# Editing a minibinder against formamidopyrimidine-DNA glycosylase

The target was a formamidopyrimidine-DNA glycosylase from unclassified Candidatus Bipolaricaulota, one of a family of enzymes that remove oxidized bases from DNA. Its site consisted largely of loops and strands rich in arginine, interspersed with hydrophobic side chains.

Target sequence: MKWTGIGWRRCIPTSTEYVLPAAKSKKLRINPNREVRMPELPEVETIVRGLREAITGATVEKLQVIDPRISLPEKEIIGKRIAAIERRGKYIVFKLAPSGALIFHLRMSGRLLRVCAEGEGRYSRLVLHLDSGVLRFVNPRRLGTVEYSANGFPHELGVEPLSDAFTVHQLRRLLAGSRRPVKPFLMDQRKIAGLGNIYASEALWRAEIDPRRAANTITAKEARALHRGIVSVLQEAIEHMGTTFSDYRDSDGNKGGFQDFLAVYGKEGRKCSRCGTEIIRINQGGRSTYLCPGCQK

Starting 78-residue minibinder: NRLKEIFELLLEDVKDIKDPEEVINYVDDYVEYLSEDFKFNDEEKKFFKELLKIHKEFLKTLDIEKFRERFKKLIEKM

Predicted starting complex, target first:
Amino acid sequence: MKWTGIGWRRCIPTSTEYVLPAAKSKKLRINPNREVRMPELPEVETIVRGLREAITGATVEKLQVIDPRISLPEKEIIGKRIAAIERRGKYIVFKLAPSGALIFHLRMSGRLLRVCAEGEGRYSRLVLHLDSGVLRFVNPRRLGTVEYSANGFPHELGVEPLSDAFTVHQLRRLLAGSRRPVKPFLMDQRKIAGLGNIYASEALWRAEIDPRRAANTITAKEARALHRGIVSVLQEAIEHMGTTFSDYRDSDGNKGGFQDFLAVYGKEGRKCSRCGTEIIRINQGGRSTYLCPGCQK
Amino acid sequence: NRLKEIFELLLEDVKDIKDPEEVINYVDDYVEYLSEDFKFNDEEKKFFKELLKIHKEFLKTLDIEKFRERFKKLIEKM
């Protein structure tokens, strides 16, 4: 399968926008693409799979640090080989040989692009010159991050929900320890790494659990259902984002992807596909939460 | 100062949006980012709480103009 992640493009030459990035436009909006959401585990995993195919084994020949807010120890990076590319929660990790790691978090609008596309040369914050090409970190809002770590992954993250460590037993222990509502609990990256607003709502719908329930009230039976709901929604999202993102990018603008498979997210006022009850939107922790009150208890 | 910059980005992102759902999506995303990764000092926590109150009211009314006006005033206090 060819890598078809959001960030990869063939280099497209333009003459004028590359020279005058800010002088010809009003910066009222960074990117008109309103479908760009904060990537969650499935979107980051799709990106990682594409990068792994494209640049694993490449040697970093040069770093061009464009954004002065980025601080990287260039001597610890230049000359090293990208031995592996991994995902931890929503982080992208380039493992360097013989040692160290380069760690990215894209946040809301960060992108890692292998091709030089005109217009997307704007907002390049870091450029990695590889022996096999050029990788650009495009970061229009400067909210995405890049850092170097000499010794392993430096962030405290919870269990990976697609790993063998994420068992029903482990989920039950995590739930039992928290009085928080279960939806905010699922979004806590120190408990289960990689769930955001979309997939937390969708997993709870699959489990038929009301997002307002306190985590420590979830029963053993409900925890089994929640475990299945989390794993299945993430796996299906990865499968459809790889396939549907590829089809969406290769077709005449078909709007597909996992958006077509969402059961509750963004669907307030629509009927639940399982029971026909009207889907509602509520506020939890300053974010919207979507649920079916008929079948989620 | 860093929180003010992030709030100004959000205000700019929603400046010309007419669909309340799109505003909700932007605010949800910024709140998720700030909740995950931002290191708040005590004053910043107060401003973040104010944003959450403004958004909670917006989710009830869907009045974009009132949301933007209240949010702009919050940013001006920073």
């Amino acid at each position: 399968m060819k890598w078809t992640g959001i960030g990869w493009r063939r280099c497209i030459p333009t003459s004028t926008e590359y020279v005058l990035p800010a002088a010809k436009s009003k910066k009222l909006r960074i990117n008109p693409n309103r479908e760009v959401r904060m990537p969650e585990l499935p979107e980051v995993e799709t990106i990682v799979r594409g990068l792994r195919e494209a640049i694993t084994g490449a040697t970093v020949e040069k770093l061009q640090v464009i954004d002065p807010r980025i601080s990287l120890p260039e001597k610890e990076i230049i000359g090293k080989r990208i031995a592996a590319i991994e995902r931890r929660g929503k982080y992208i990790v380039f493992k360097l040989a013989p040692s160290g790691a380069l760690i990215f978090h894209l946040r809301m609008s960060g992108r890692l692009l292998r091709v030089c596309a005109e217009g997307e040369g704007r907002y390049s914050r870091l450029v990695l010159h590889l022996d096999s090409g050029v990788l650009r970190f495009v970061n229009p809002r400067r909210l995405g991050t890049v850092e170097y770590s000499a010794n392993g992954f430096p962030h405290e993250l919870g269990v990976e929900p697609l790993s063998d460590a994420f068992t029903v037993h482990q989920l039950r222990r995590l739930l039992a320890g928290s009085r928080r509502p279960v939806k905010p609990f699922l979004m806590d990256q120190r408990k289960i790494a990689g769930l955001g607003n979309i997939y937390a709502s969708e997993a709870l719908w699959r489990a038929e659990i009301d997002p307002r329930r306190a985590a420590n009230t979830i029963t053993a039976k409900e925890a089994r259902a929640l475990h299945r709901g989390i794993v299945s929604v993430l796996q299906e999202a990865i499968e459809h984002m790889g396939t549907t993102f590829s089809d969406y990018r290769d077709s005449d603008g078909n709007k597909g992807g996992f958006q077509d498979f969402l059961a509750v997210y963004g669907k307030e006022g629509r009927k639940c596909s399982r029971c026909g009850t009207e889907i509602i939107r509520i506020n939890q922790g300053g974010r919207s939460t979507y649920l079916c009150p008929g079948c989620q208890k | 100062n860093r929180l003010k910059e992030i709030f100004e980005l959000l205000l700019e992102d929603v400046k010309d949006i007419k669909d309340p759902e799109e505003v909700i999506n932007y605010v949800d995303d910024y709140v998720e980012y700030l909740s995950e990764d931002f290191k708040f000092n005590d004053e910043e926590k107060k401003f973040f709480k104010e944003l959450l109150k403004i958004h909670k009211e917006f989710l009830k009314t869907l009045d974009i103009e009132k949301f933007r006006e209240r949010f702009k005033k919050l940013i001006e206090k920073m």

All structures were modelled and all outcomes came from comparing predicted interfaces, not from measurements.

## Helices 1 and 2 and their surroundings

The first trial combined Leu9Glu, Asp28Leu and Tyr33Phe. Binder Leu9 in helix 1 and Tyr33 in helix 2 both rested on target Leu143, while Asp28, also in helix 2, hydrogen-bonded to target Ser288. With these edits in place, predicted binding was far weaker than for the starting design, and no reliable complex emerged. Charging a hydrophobic contact or removing the hydrogen bonds could have been responsible.

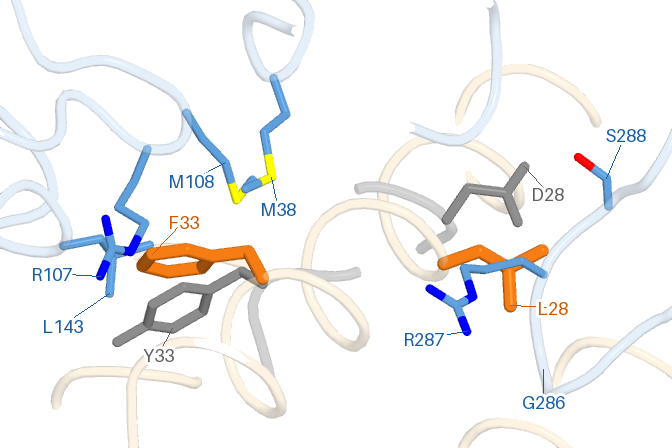
Asp28Leu and Tyr33Phe are overlaid on the earlier pose near target Ser288 and Leu143, with old side chains gray, new ones orange and target residues blue. Dashes in these pictures mark polar contacts in a single prediction; the text follows the consensus of the predictions, so the two can differ.

The next trial introduced Ile17Trp, Ser35Asp and His55Tyr. The original residues, in a loop, helix 2 and helix 3, grazed target Arg34, Arg287 and Gly286, respectively. Modelled binding was greatly diminished, and the binder's placement became uncertain. Such light contacts did not explain the loss.

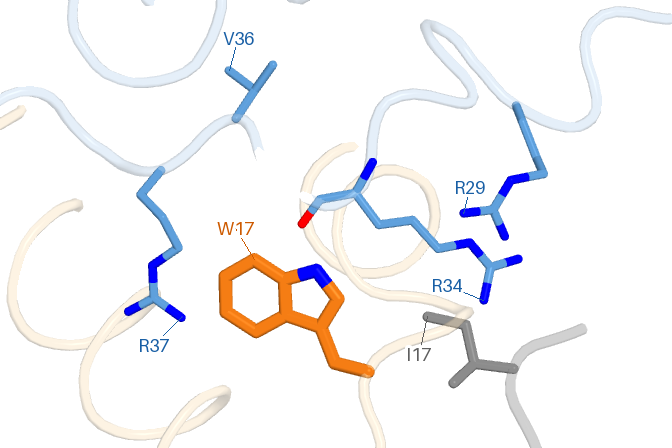
Ile17Trp is overlaid on the earlier pose near target Arg34 and Val36.

Asp29Trp, Glu36Gln and Leu59Asn followed. In helix 2, Asp29 and Glu36 had formed salt bridges with target Arg37 and Lys90, while Leu59 in helix 3 lay against target Asn283. The predicted outcome was a loss of binding. Trp29 contacted target Val36 and Met108, Gln36 hydrogen-bonded to Lys90, and Asn59 only brushed Asn283. The new contacts probably failed to compensate for two lost salt bridges and looser packing.

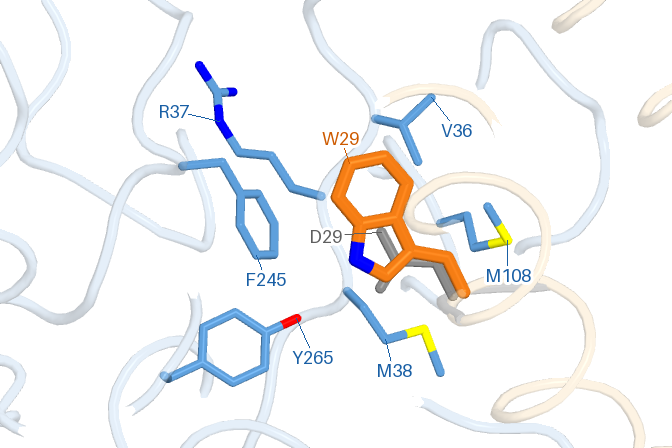
Asp29Trp is shown with target Val36, Arg37 and Met108.

Another trial joined Glu12Lys, Lys15Leu and Glu36Lys. Of the replaced residues, only Glu36 had steady target contacts, with Lys90 and Gln189. The computed verdict was strongly unfavorable, with no dependable binding arrangement. Repulsion between binder Lys36 and target Lys90 was plausible, although that edit was not isolated.

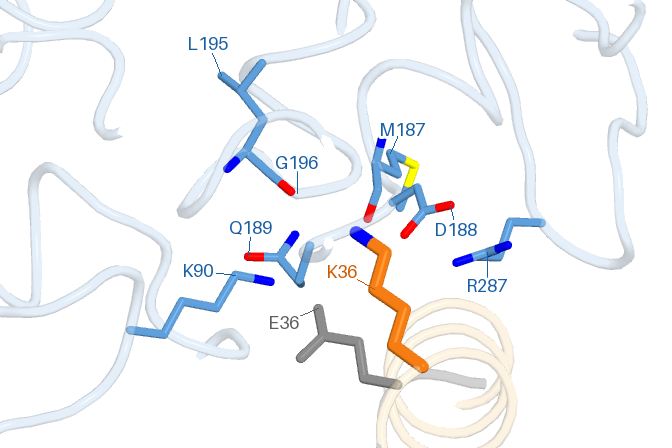
Glu36Lys is overlaid on the earlier pose near target Lys90 and Gln189.

Glu5Asp and Lys15Glu both altered helix 1, where Glu5 formed a salt bridge with target Arg69 and Lys15 had no regular partner. With this pair in place, predicted binding was weaker than for the working design, still the starting sequence. Neither new residue held a target contact, suggesting that aspartate was too short to reach Arg69.

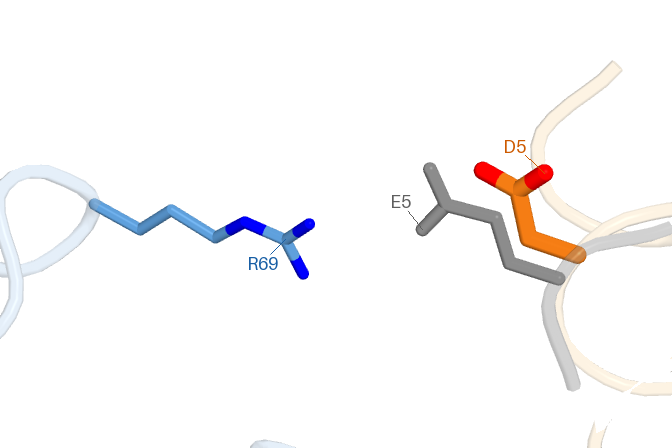
Glu5Asp is shown with target Arg69.

Lys15Pro was tested alone, replacing the same unpartnered lysine. Expected binding was sharply diminished, and the complex could not be modelled with confidence. Proline lacks the backbone hydrogen-bond donor that helices use, so it may have distorted the end of helix 1.

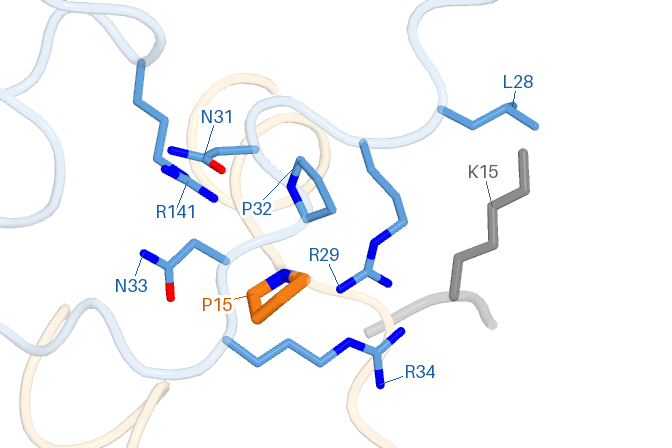
Lys15Pro is overlaid on the earlier pose near target Pro32 and Arg34.

## Helix 2 and the target strands

Glu5Arg, Ile24Val and Asp28Leu came next. Binder Glu5 had paired with target Arg69, Ile24 had skimmed target Arg281, Ser288 and Tyr290, and Asp28 had bonded to both the backbone and side chain of Ser288. The outcome was a large predicted loss of binding, without a credible placement. Charge reversal opposite Arg69 and the missing hydrogen bonds were both candidate causes.

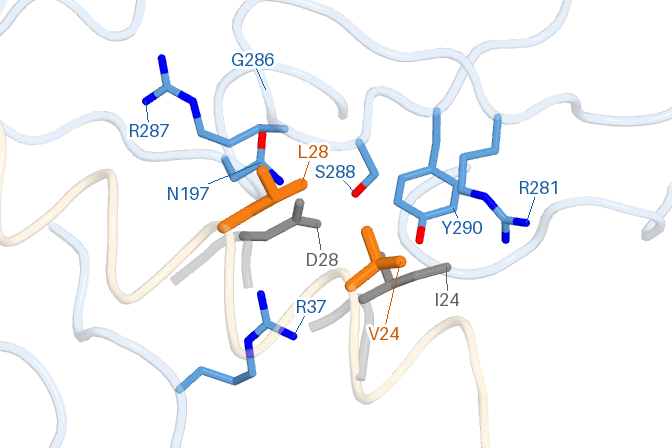
Asp28Leu and Ile24Val are overlaid on the earlier pose near target Arg281, Arg287 and Ser288.

The following trial combined Asp13Asn, Ile24Tyr and Asp28Met. Binder Asp13 had formed a salt bridge with target Arg141, while Ile24 and Asp28 faced target Ser288. The modelled verdict was strongly unfavorable. The binder sat differently, with Asn13 hydrogen-bonded to target Arg142, Tyr24 against target Ile30 and Met28 just reaching target Arg34. Every variant lacking Asp28 thus fared much worse, suggesting an anchoring role, although each carried other edits.

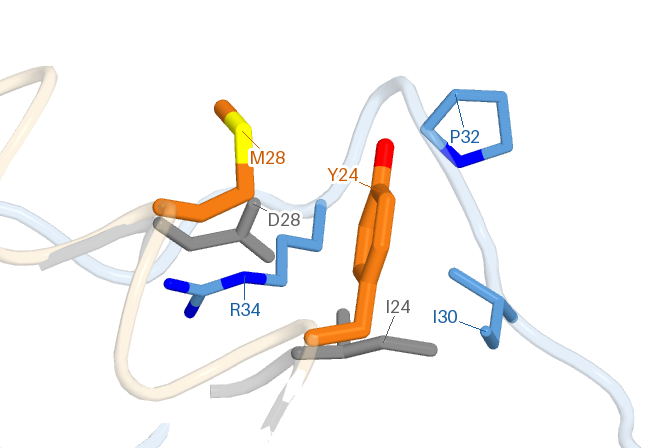
Asp28Met and Ile24Tyr are shown near target Ile30, Pro32 and Arg34, with the old binder overlaid on the new pose.

Arg2Trp, Ile24Glu and Leu52Asn were then applied. Binder Arg2 had no lasting contact, Ile24 lightly met the target strands, and Leu52 grazed target Gly285 and Gly286. With these edits in place, predicted binding was weaker than for the working design. Glu24 gained a salt bridge to target Arg281 and a hydrogen bond to target Ser288, but binder Glu21 lost its bridge to Arg281. The two acids may have competed for one partner. Trp2 and Asn52 added no contacts.

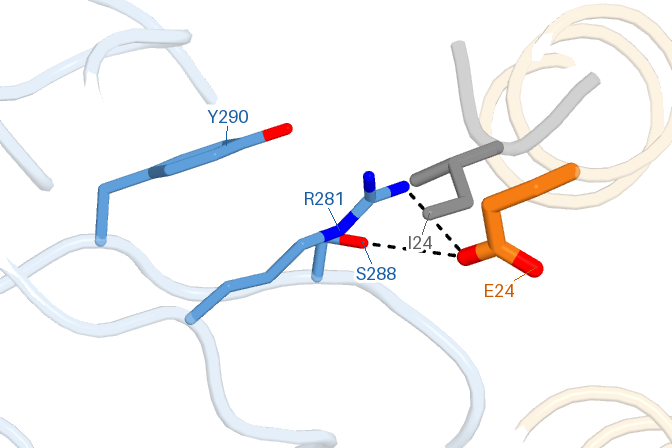
Ile24Glu is shown with target Arg281, Ser288 and Tyr290.

## Along helices 2 and 3

Glu22Ile replaced a helix 2 residue that had no steady target contact. Predicted binding was enhanced, and the edit entered the working design. Ile22 lay against target Glu35, so the gain probably reflected added packing, removal of a negative charge near that acid, or both.

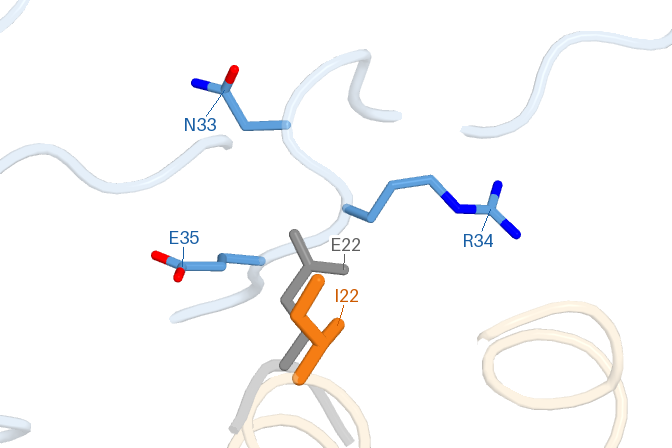
Glu22Ile is shown with target Asn33, Arg34 and Glu35.

Asp37Ala and Leu52Lys were tried on that background. Binder Asp37 had formed a salt bridge with target Arg107, and Leu52 had brushed target Gly286. The computed outcome was a gain in binding, and both edits were retained. Ala37 scarcely reached Arg107, but binder Glu36 took up a salt bridge with it, while Lys52 settled against target Gly285 and Gly286. The substitute bridge may have made Asp37 dispensable, though neither edit could be credited alone.

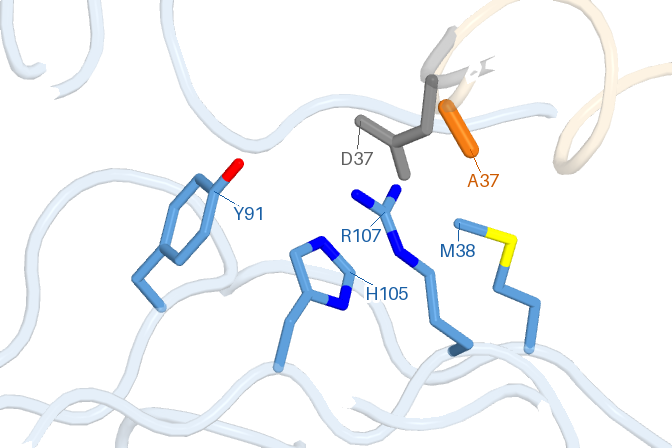
Asp37Ala is shown with target His105 and Arg107.

The next pair was Asp29Ser and His55Gln. Binder Asp29 had engaged target Arg37, Met108 and the Met38 backbone, while His55 lightly touched target Asn283, Gly286 and Arg287. The predicted verdict was neutral, leaving the working design unchanged. Ser29 hydrogen-bonded to the backbone of target Val36 and Gln55 leaned on Gly286, perhaps offsetting the lost salt bridge to Arg37.

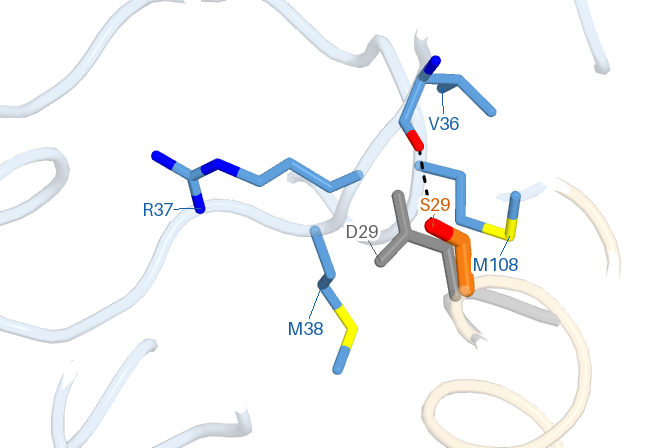
Asp29Ser is shown with target Val36, Arg37, Met38 and Met108.

Glu21Asp was paired with Lys52Phe. Binder Glu21 had bridged to target Arg281 while lying near the like-charged target Glu268, and Lys52 had rested on the two target glycines. With both edits in place, modelled binding was far weaker than for the working design, and no trustworthy complex formed. The shorter acid may have reached Arg281 poorly, or the rigid ring may have fitted the glycine loop badly.

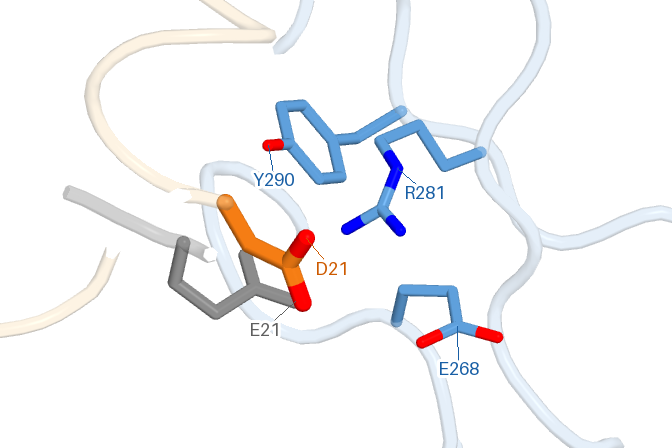
Glu21Asp is overlaid on the earlier pose near target Glu268, Arg281 and Tyr290.

Glu21Asn, Asp29Asn and Leu59Met were tested together. The two binder acids had paired with target Arg281 and Arg37, and Leu59 had contacted target Asn283. Predicted binding was enhanced, and all three edits were kept. Asn21 hydrogen-bonded to Arg281, Asn29 bonded to the backbone of target Val36, and Met59 spread across target Arg281, Asn283 and Ser288. Less repulsion from target Glu268 and broader packing may have contributed, but the effects were not separated.

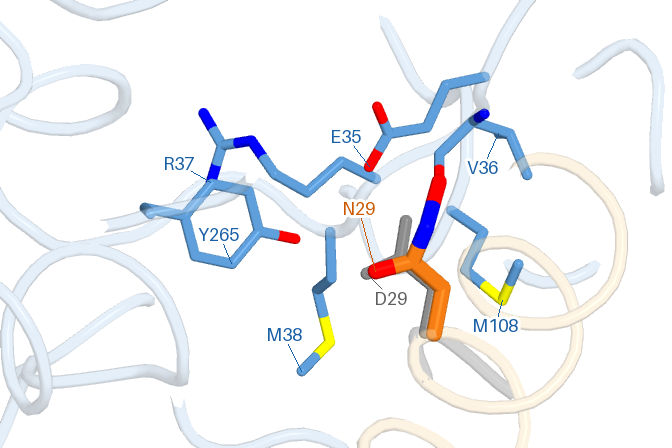
Asp29Asn is shown with target Val36 and Arg37.

## The whole interface

The best design carried Glu21Asn, Glu22Ile, Asp29Asn, Asp37Ala, Leu52Lys and Leu59Met, and was predicted to bind far better than the starting design.

Final sequence: NRLKEIFELLLEDVKDIKDPNIVINYVDNYVEYLSEAFKFNDEEKKFFKELKKIHKEFMKTLDIEKFRERFKKLIEKM

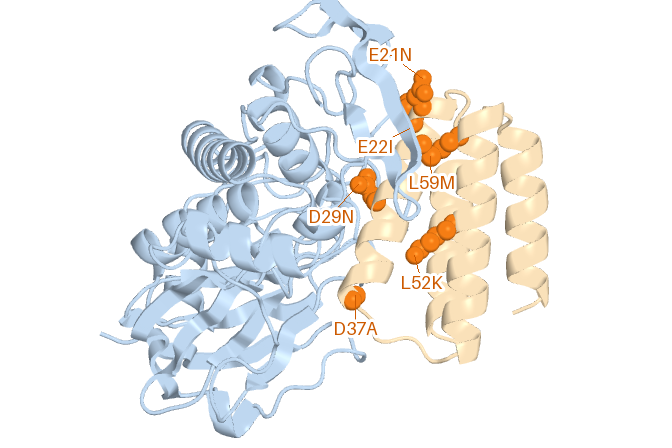
The final complex is shown with the target pale blue, the binder pale orange and side chains that differ from the start as orange spheres.

The predictions favored keeping acids at selected binder positions: Glu5 opposite target Arg69, Asp13 opposite Arg141, Asp28 at Ser288, and Glu36 at Lys90, which the unedited binder Glu32 also engaged. Binder Leu9 and Tyr33 supplied hydrophobic cover for target Leu143. Most of this support came from combined edits.

Although the site was basic, other acids were replaceable. The favored binder had neutral hydrogen-bonding amides at positions 21 and 29, hydrophobic side chains at 22 and 59, alanine at 37 and a flexible lysine at 52. The predictions argued against proline at 15 and, less directly, against hydrophobic replacements at 28, positive charge at 5 or 36, an acid at 9, and shortened acids at 5 or 21.